The target is UPF0125 protein CR105_07535 from Oxalobacteraceae: MADMLPVAVCYATPTMELLREFEVAPGTTIGEALTQSGVLDELGIGIDSCPVGIFAKKKPLDTVLRAQDRIEIYRPLVADPKDSRRRRAVKKQG

The starting design was a helical minibinder of 73 residues: SDYEEEMEDILEAEGLSKYKKEMKKVMRELKKLSKTMSEDELHKVASSRLAIQGITNAAVVNFLEDYIDYILN

Co-folded model of the target and the binder:
């Protein structure tokens, strides 16, 4: 009865790519996986410095991983109007 | 069309205007695939297309989350 879950972490910019595949115990969260894998040290970033997600879907660090999940580390926002743009688009209905 | 216009606005605001055509192509691809793919599969396609272009922008990801939900419902 093998309970380990295959997962991955990736980080991509126009000039850089990192992909690391590994296994985690059931119940492991995104934050734990990022810490255990050492990718944050490799990238020179702190755990709270960039948004993260799974398959183009933002997730909190305490998200429990499932088999085949790929953790994505996103670049921080360049501009600050994203929330107002979302709200404006919704209110612009019609 | 309204979603494509919003994507263009987001890309422009984030300094990613050069990706406008490619991202609209991705959105049209996702809409076509939604007829045969689950939500999970569509997110994997979106993730793959963003990775190919090197686009790891949180606002783009947030938008695609809402868009995928829209085209499935």
């Amino acid at each position: 009865m093998a309970d380990m879950l295959p997962v991955a972490v990736c980080y991509a910019t126009p000039t850089m790519e990192l992909l690391r595949e590994f296994e985690v115990a059931p119940g492991t969260t995104i934050g734990e996986a990022l810490t255990q894998s050492g990718v944050l040290d490799e990238l020179g970033i702190g755990i709270d410095s960039c948004p993260v997600g799974i398959f183009a879907k933002k997730k909190p660090l305490d998200t429990v991983l499932r088999a085949q999940d790929r953790i994505e580390i996103y670049r921080p926002l360049v501009a600050d109007p994203k929330d107002s743009r979302r709200r404006r688009a919704v209110k612009k209905q019609g | 069309s309204d979603y494509e216009e919003e994507m263009e606005d987001i890309l422009e605001a984030e300094g990613l205007s050069k990706y406008k055509k490619e991202m609209k192509k991705v959105m049209r691809e996702l809409k076509k695939l939604s007829k045969t793919m689950s939500e999970d599969e569509l997110h994997k396609v979106a993730s793959s297309r963003l990775a190919i272009q090197g686009i790891t922008n949180a606002a783009v990801v947030n938008f695609l989350e809402d868009y995928i939900d829209y085209i499935l419902n």

The site centred on two target loops, Phe55 to Lys58 and Tyr74 to Leu77, and on strands carrying Ala12, Arg70 and Glu72. The binder's third helix lay against target Phe55 and Lys57, its fourth met the backbone of Arg75, and its fifth covered Ala56, Lys57 and Tyr74. All structures and binding outcomes described here were computed, not measured.

## Variant 1: E14Q

E14Q was predicted to be tolerated. Binder Glu14 only grazed target Leu77 and Val78, whereas glutamine rested against Val78 and hydrogen-bonded to its backbone. The added contact brought no clear gain, and the starting design was kept.

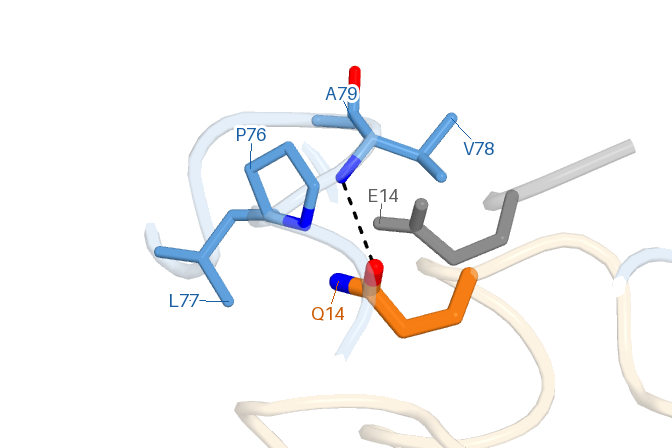
E14Q is shown beside target Leu77 and Val78, with the old side chain gray, the new one orange and target residues blue. Only one of the repeated predictions is pictured each time, with dashes for its possible hydrogen bonds; the text follows the consensus of the predictions, so the two can differ.

## Variant 2: H43K/K44E/T56S

H43K/K44E/T56S was expected to be a much weaker binder. Binder His43 had hydrogen-bonded to the backbone of target Phe55 and Ala56, while binder Lys44 lay against Phe55. Binder Thr56 had contacted target Ala12, Tyr74 and Arg75. The variant could not be placed reliably, so lost packing was only a plausible cause.

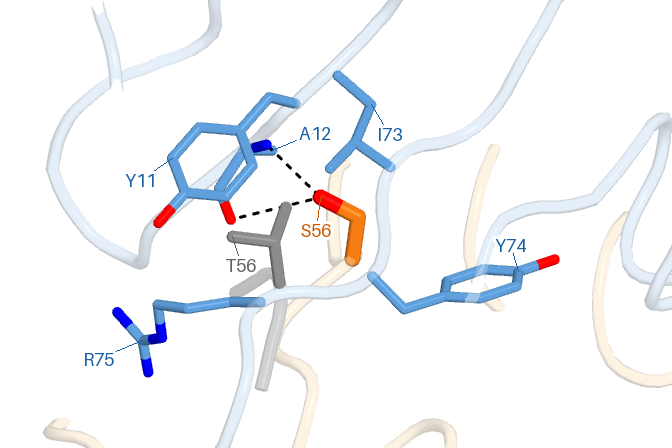
T56S is shown with target Ala12, Tyr74 and Arg75.

## Variant 3: E6F/E14Y/H43W

E6F/E14Y/H43W came out behind in the prediction. Phenylalanine could not keep the salt bridge from binder Glu6 to target Arg86, and tryptophan may have been too bulky to replace binder His43. With no dependable model of the complex, neither explanation could be confirmed.

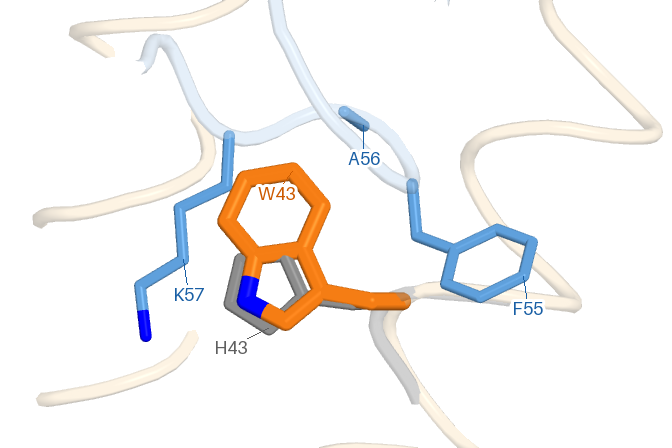
H43W is overlaid on the earlier design's pose, beside target Phe55, Ala56 and Lys57.

## Variant 4: A13W/N57E/V61Y

A13W/N57E/V61Y was predicted to be damaging. Binder Ala13 and Asn57 had been peripheral, but Val61 had nestled against target Ala56, Lys57 and Tyr74. Tyrosine may have crowded that space, although the new arrangement was uncertain and the substitutions were not separated.

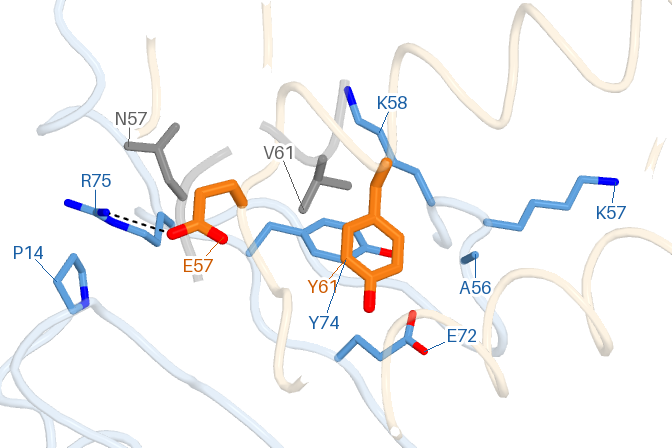
V61Y and N57E are shown with target Ala56, Lys57, Tyr74 and Arg75.

## Variant 5: A59G

A59G left the prediction about level and was not adopted. Binder Ala59 had only brushed target Leu77, and glycine made no lasting contact, suggesting that the methyl group contributed little.

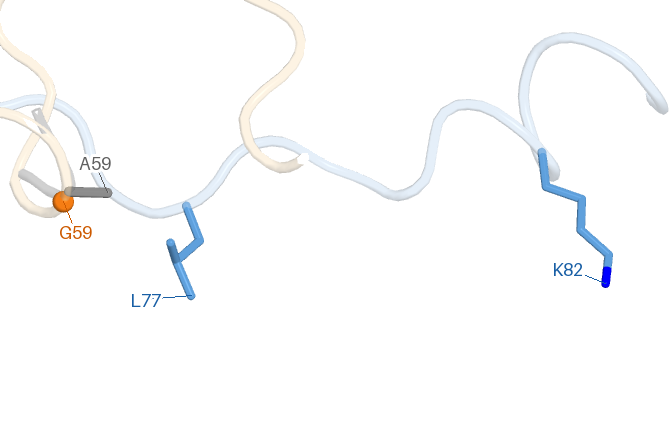
A59G is shown with target Leu77 and Lys82.

## Variant 6: N62Y

N62Y was expected neither to help nor to hurt. The binder shifted, but its tyrosine, like the asparagine before it, hardly reached target Lys58. The starting design remained the best design so far.

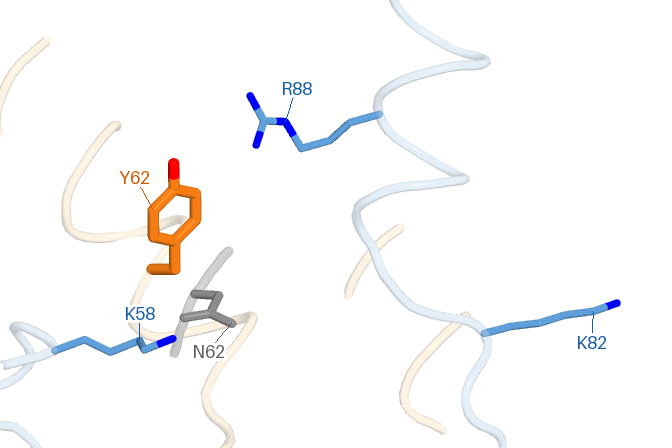
N62Y is shown with target Lys58, Lys82 and Arg88.

## Variant 7: D9E/H43F/T56A

D9E/H43F/T56A was predicted to be tolerated, but was not carried forward. Binder Glu9 just reached target Arg88. Phe43 gave up histidine's hydrogen bonds and rested on target Ala56 and Lys57, while the new alanine retained only the backbone bond to target Arg75.

The binder also moved. Its Glu65 stopped packing against target Lys57, but its Glu14 engaged target Arg75 and its Gln53 met target Ala12 and Thr13. These gains may have offset the losses.

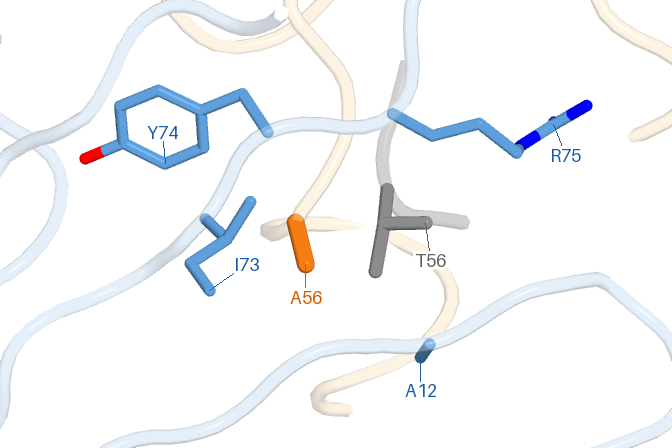
T56A is shown among target Ala12, Ile73, Tyr74 and Arg75.

## Variant 8: E65K

E65K was expected to hurt. Binder Glu65 had lain against target Lys57, the neighbour of Lys58. No trustworthy placement emerged for the variant, but repulsion between the new positive charge and these lysines was a reasonable inference.

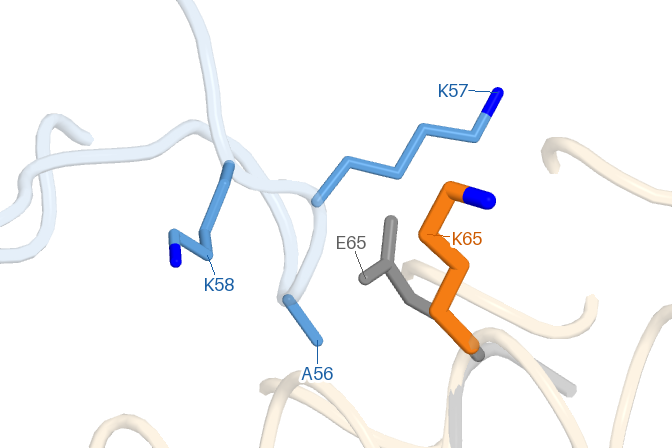
E65K is shown with target Ala56, Lys57 and Lys58.

## Variant 9: E14V/N62Q/D66E

E14V/N62Q/D66E came out about even in the prediction and was set aside. Valine lost binder Glu14's faint contact with target Leu77 and Val78, binder position 62 still skimmed target Lys58, and position 66 had no stable partner before or after.

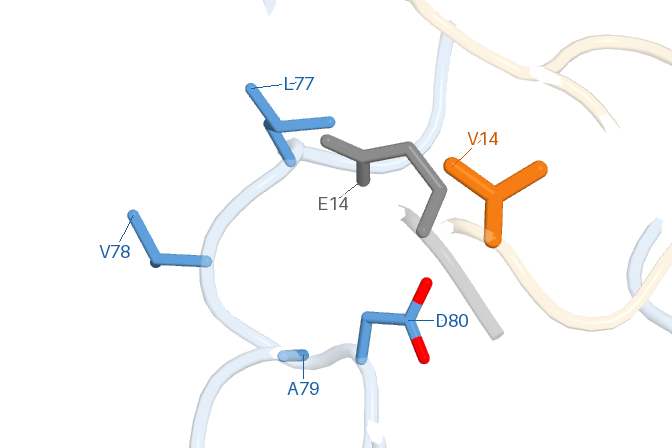
E14V is shown beside target Leu77, Val78, Ala79 and Asp80.

## Variant 10: I10Y/H43W/A59L

I10Y/H43W/A59L was expected to be a weaker binder. Of the replaced binder residues, only His43 had made substantial contact, with target Phe55 to Lys57. This second setback involving tryptophan cast suspicion on its bulk, but H43W was never tried alone and the variant's contacts were unresolved.

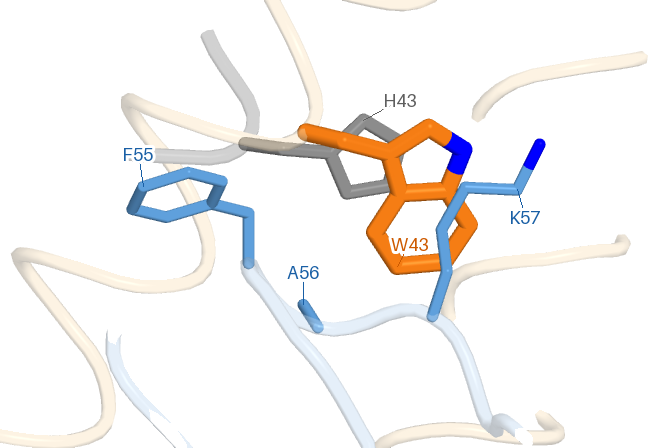
H43W is shown with target Phe55, Ala56 and Lys57.

## Variant 11: K44Q/A58E/V61A

K44Q/A58E/V61A fell far behind in the prediction. Binder Lys44 had leaned on target Phe55, binder Ala58 on target Pro51, and binder Val61 on target Ala56, Lys57 and Tyr74. Adding charge beside proline and shortening the valine could both have weakened nonpolar packing, though no reliable structure was available to show it.

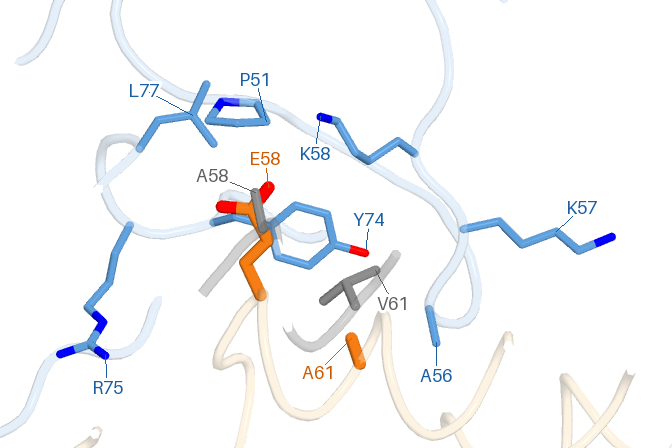
A58E and V61A are shown with target Pro51, Ala56, Lys57 and Tyr74.

## Variant 12: E6Y/E14Q/T56A

E6Y/E14Q/T56A was predicted to be advantageous and became the best design so far. Binder Gln14 packed against target Leu77 and hydrogen-bonded to the Val78 backbone. Binder Ala56 lost threonine's contacts with target Ala12 but kept those with Tyr74 and Arg75. Binder Tyr6 gave up the salt bridge to target Arg86 without finding a steady partner.

E14Q alone had been neutral, as had an earlier combination containing T56A, so no single substitution could take the credit. All three were carried forward.

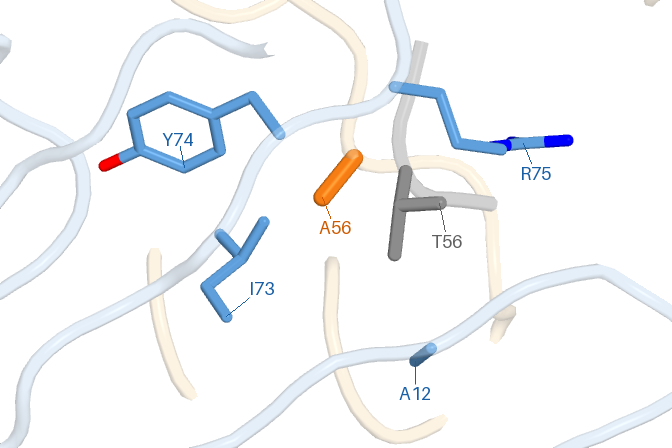
T56A is shown next to target Ala12, Tyr74 and Arg75.

## Variant 13: V61M

V61M came out behind the new best design so far in the prediction. Methionine still touched target Ala56 and Tyr74, and binder Ala58 gained contact with target Leu77. However, binder Ala56 lost its backbone bond to target Arg75, and binder Gln14 and Glu65 lost their packing against target Leu77 and Lys57, respectively. The longer side chain may have unsettled the surrounding interface.

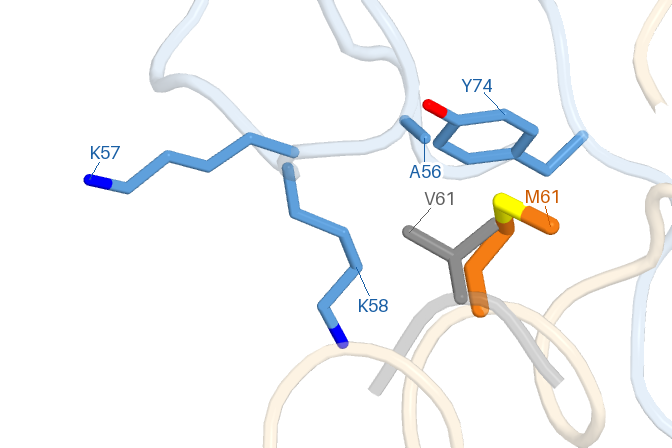
V61M is shown with target Ala56, Lys57, Lys58 and Tyr74.

## Variant 14: H43F

H43F was predicted to be severely damaging. Binder His43 had hydrogen-bonded to the backbone of target Phe55 and Ala56, which a phenyl ring cannot do, and the variant found no convincing placement. The same substitution had been tolerated in variant 7, perhaps because that binder shifted and gained other contacts.

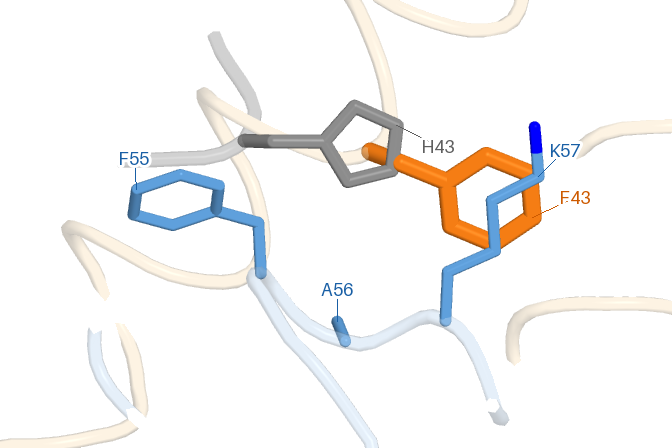
H43F is shown beside target Phe55, Ala56 and Lys57.

## Variant 15: G54L

G54L was expected to be a much stronger binder and was carried forward. Binder Gly54 had lightly touched target Ala12 to Pro14 and Arg75, yet leucine made no persistent target contact, so direct packing did not explain the gain.

Instead, the binder repositioned. Its Asp40 formed a salt bridge with target Lys57, its Ser47 gained a backbone hydrogen bond to target Arg70, and its Ile55 met target Glu72. Binder Gln14 let go of target Leu77 and Val78, and binder Ala56 left target Tyr74. Leucine favors helices more than glycine does and may have steadied the fourth helix in this arrangement.

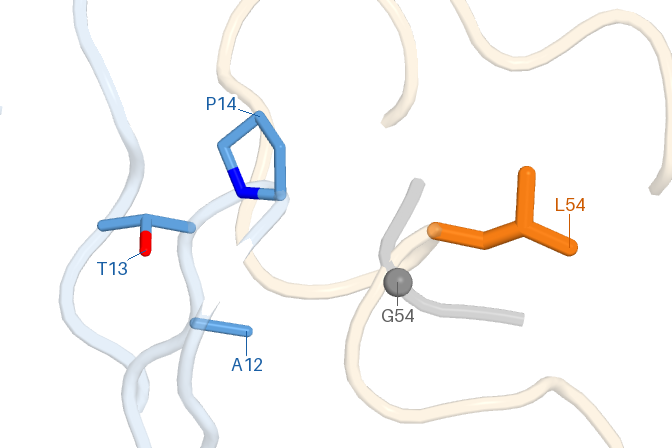
G54L is shown with target Ala12, Thr13 and Pro14.

## Variant 16: K44R/I55M/E65D

K44R/I55M/E65D was expected to hurt greatly. Binder Arg44 preserved the packing against target Phe55, but binder Met55 contacted target Ala56 instead of Glu72. Binder Glu65 had lain against target Lys57 and Lys58, with a salt bridge to Lys58 and a hydrogen bond to its backbone. Aspartate kept none of this, suggesting that reach mattered as well as charge, although its effect was not isolated.

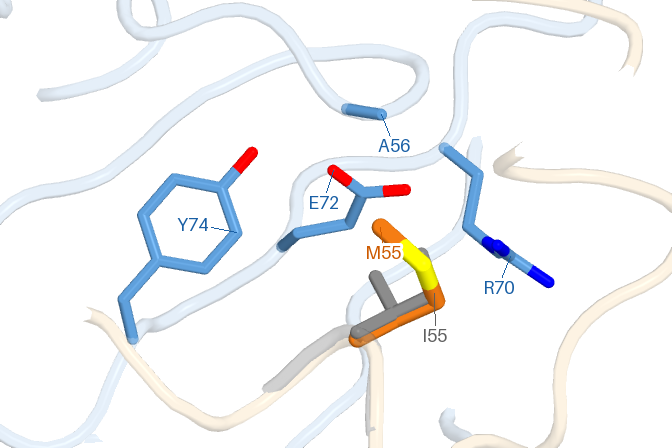
I55M is shown with target Ala56, Arg70, Glu72 and Tyr74.

## The final design and the target's preferences

The best design overall was variant 15, which carried E6Y/E14Q/G54L/T56A and came out far ahead of the start in the prediction: SDYEEYMEDILEAQGLSKYKKEMKKVMRELKKLSKTMSEDELHKVASSRLAIQLIANAAVVNFLEDYIDYILN

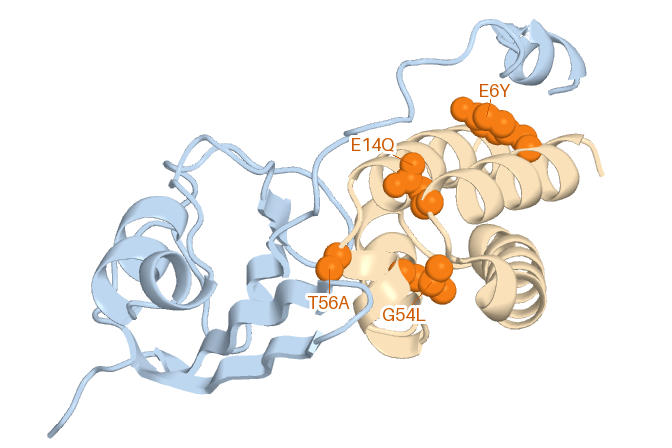
The final complex is shown with the target pale blue, the binder pale orange and the side chains that differ from the start as orange spheres.

The predictions favored acidic residues facing target Lys57 and Lys58, supplied by binder Glu39, Asp40 and Glu65. Beside them, a hydrogen-bonding histidine suited binder position 43, and a compact valine at 61 fitted against target Ala56 and Tyr74. Binder Lys44 and Ser47 covered target Phe55, with the small, polar serine also bonding to target Arg70 and Glu72.

Alanines at binder positions 56 and 58 paired their backbones with target Arg75, binder Ile55 packed against target Glu72, and leucine was strongly preferred to glycine at 54, apparently indirectly. At the edge, binder Tyr3 and Tyr6 rested on target Val90, while binder positions 14, 59 and 62 had tolerated changes in the starting design.

The predictions argued against lysine at binder position 65, methionine at 61 and, without compensating contacts, phenylalanine at 43. Tryptophan at 43, tyrosine or alanine at 61, and aspartate at 65 also looked unfavorable, though they were tried only in combinations.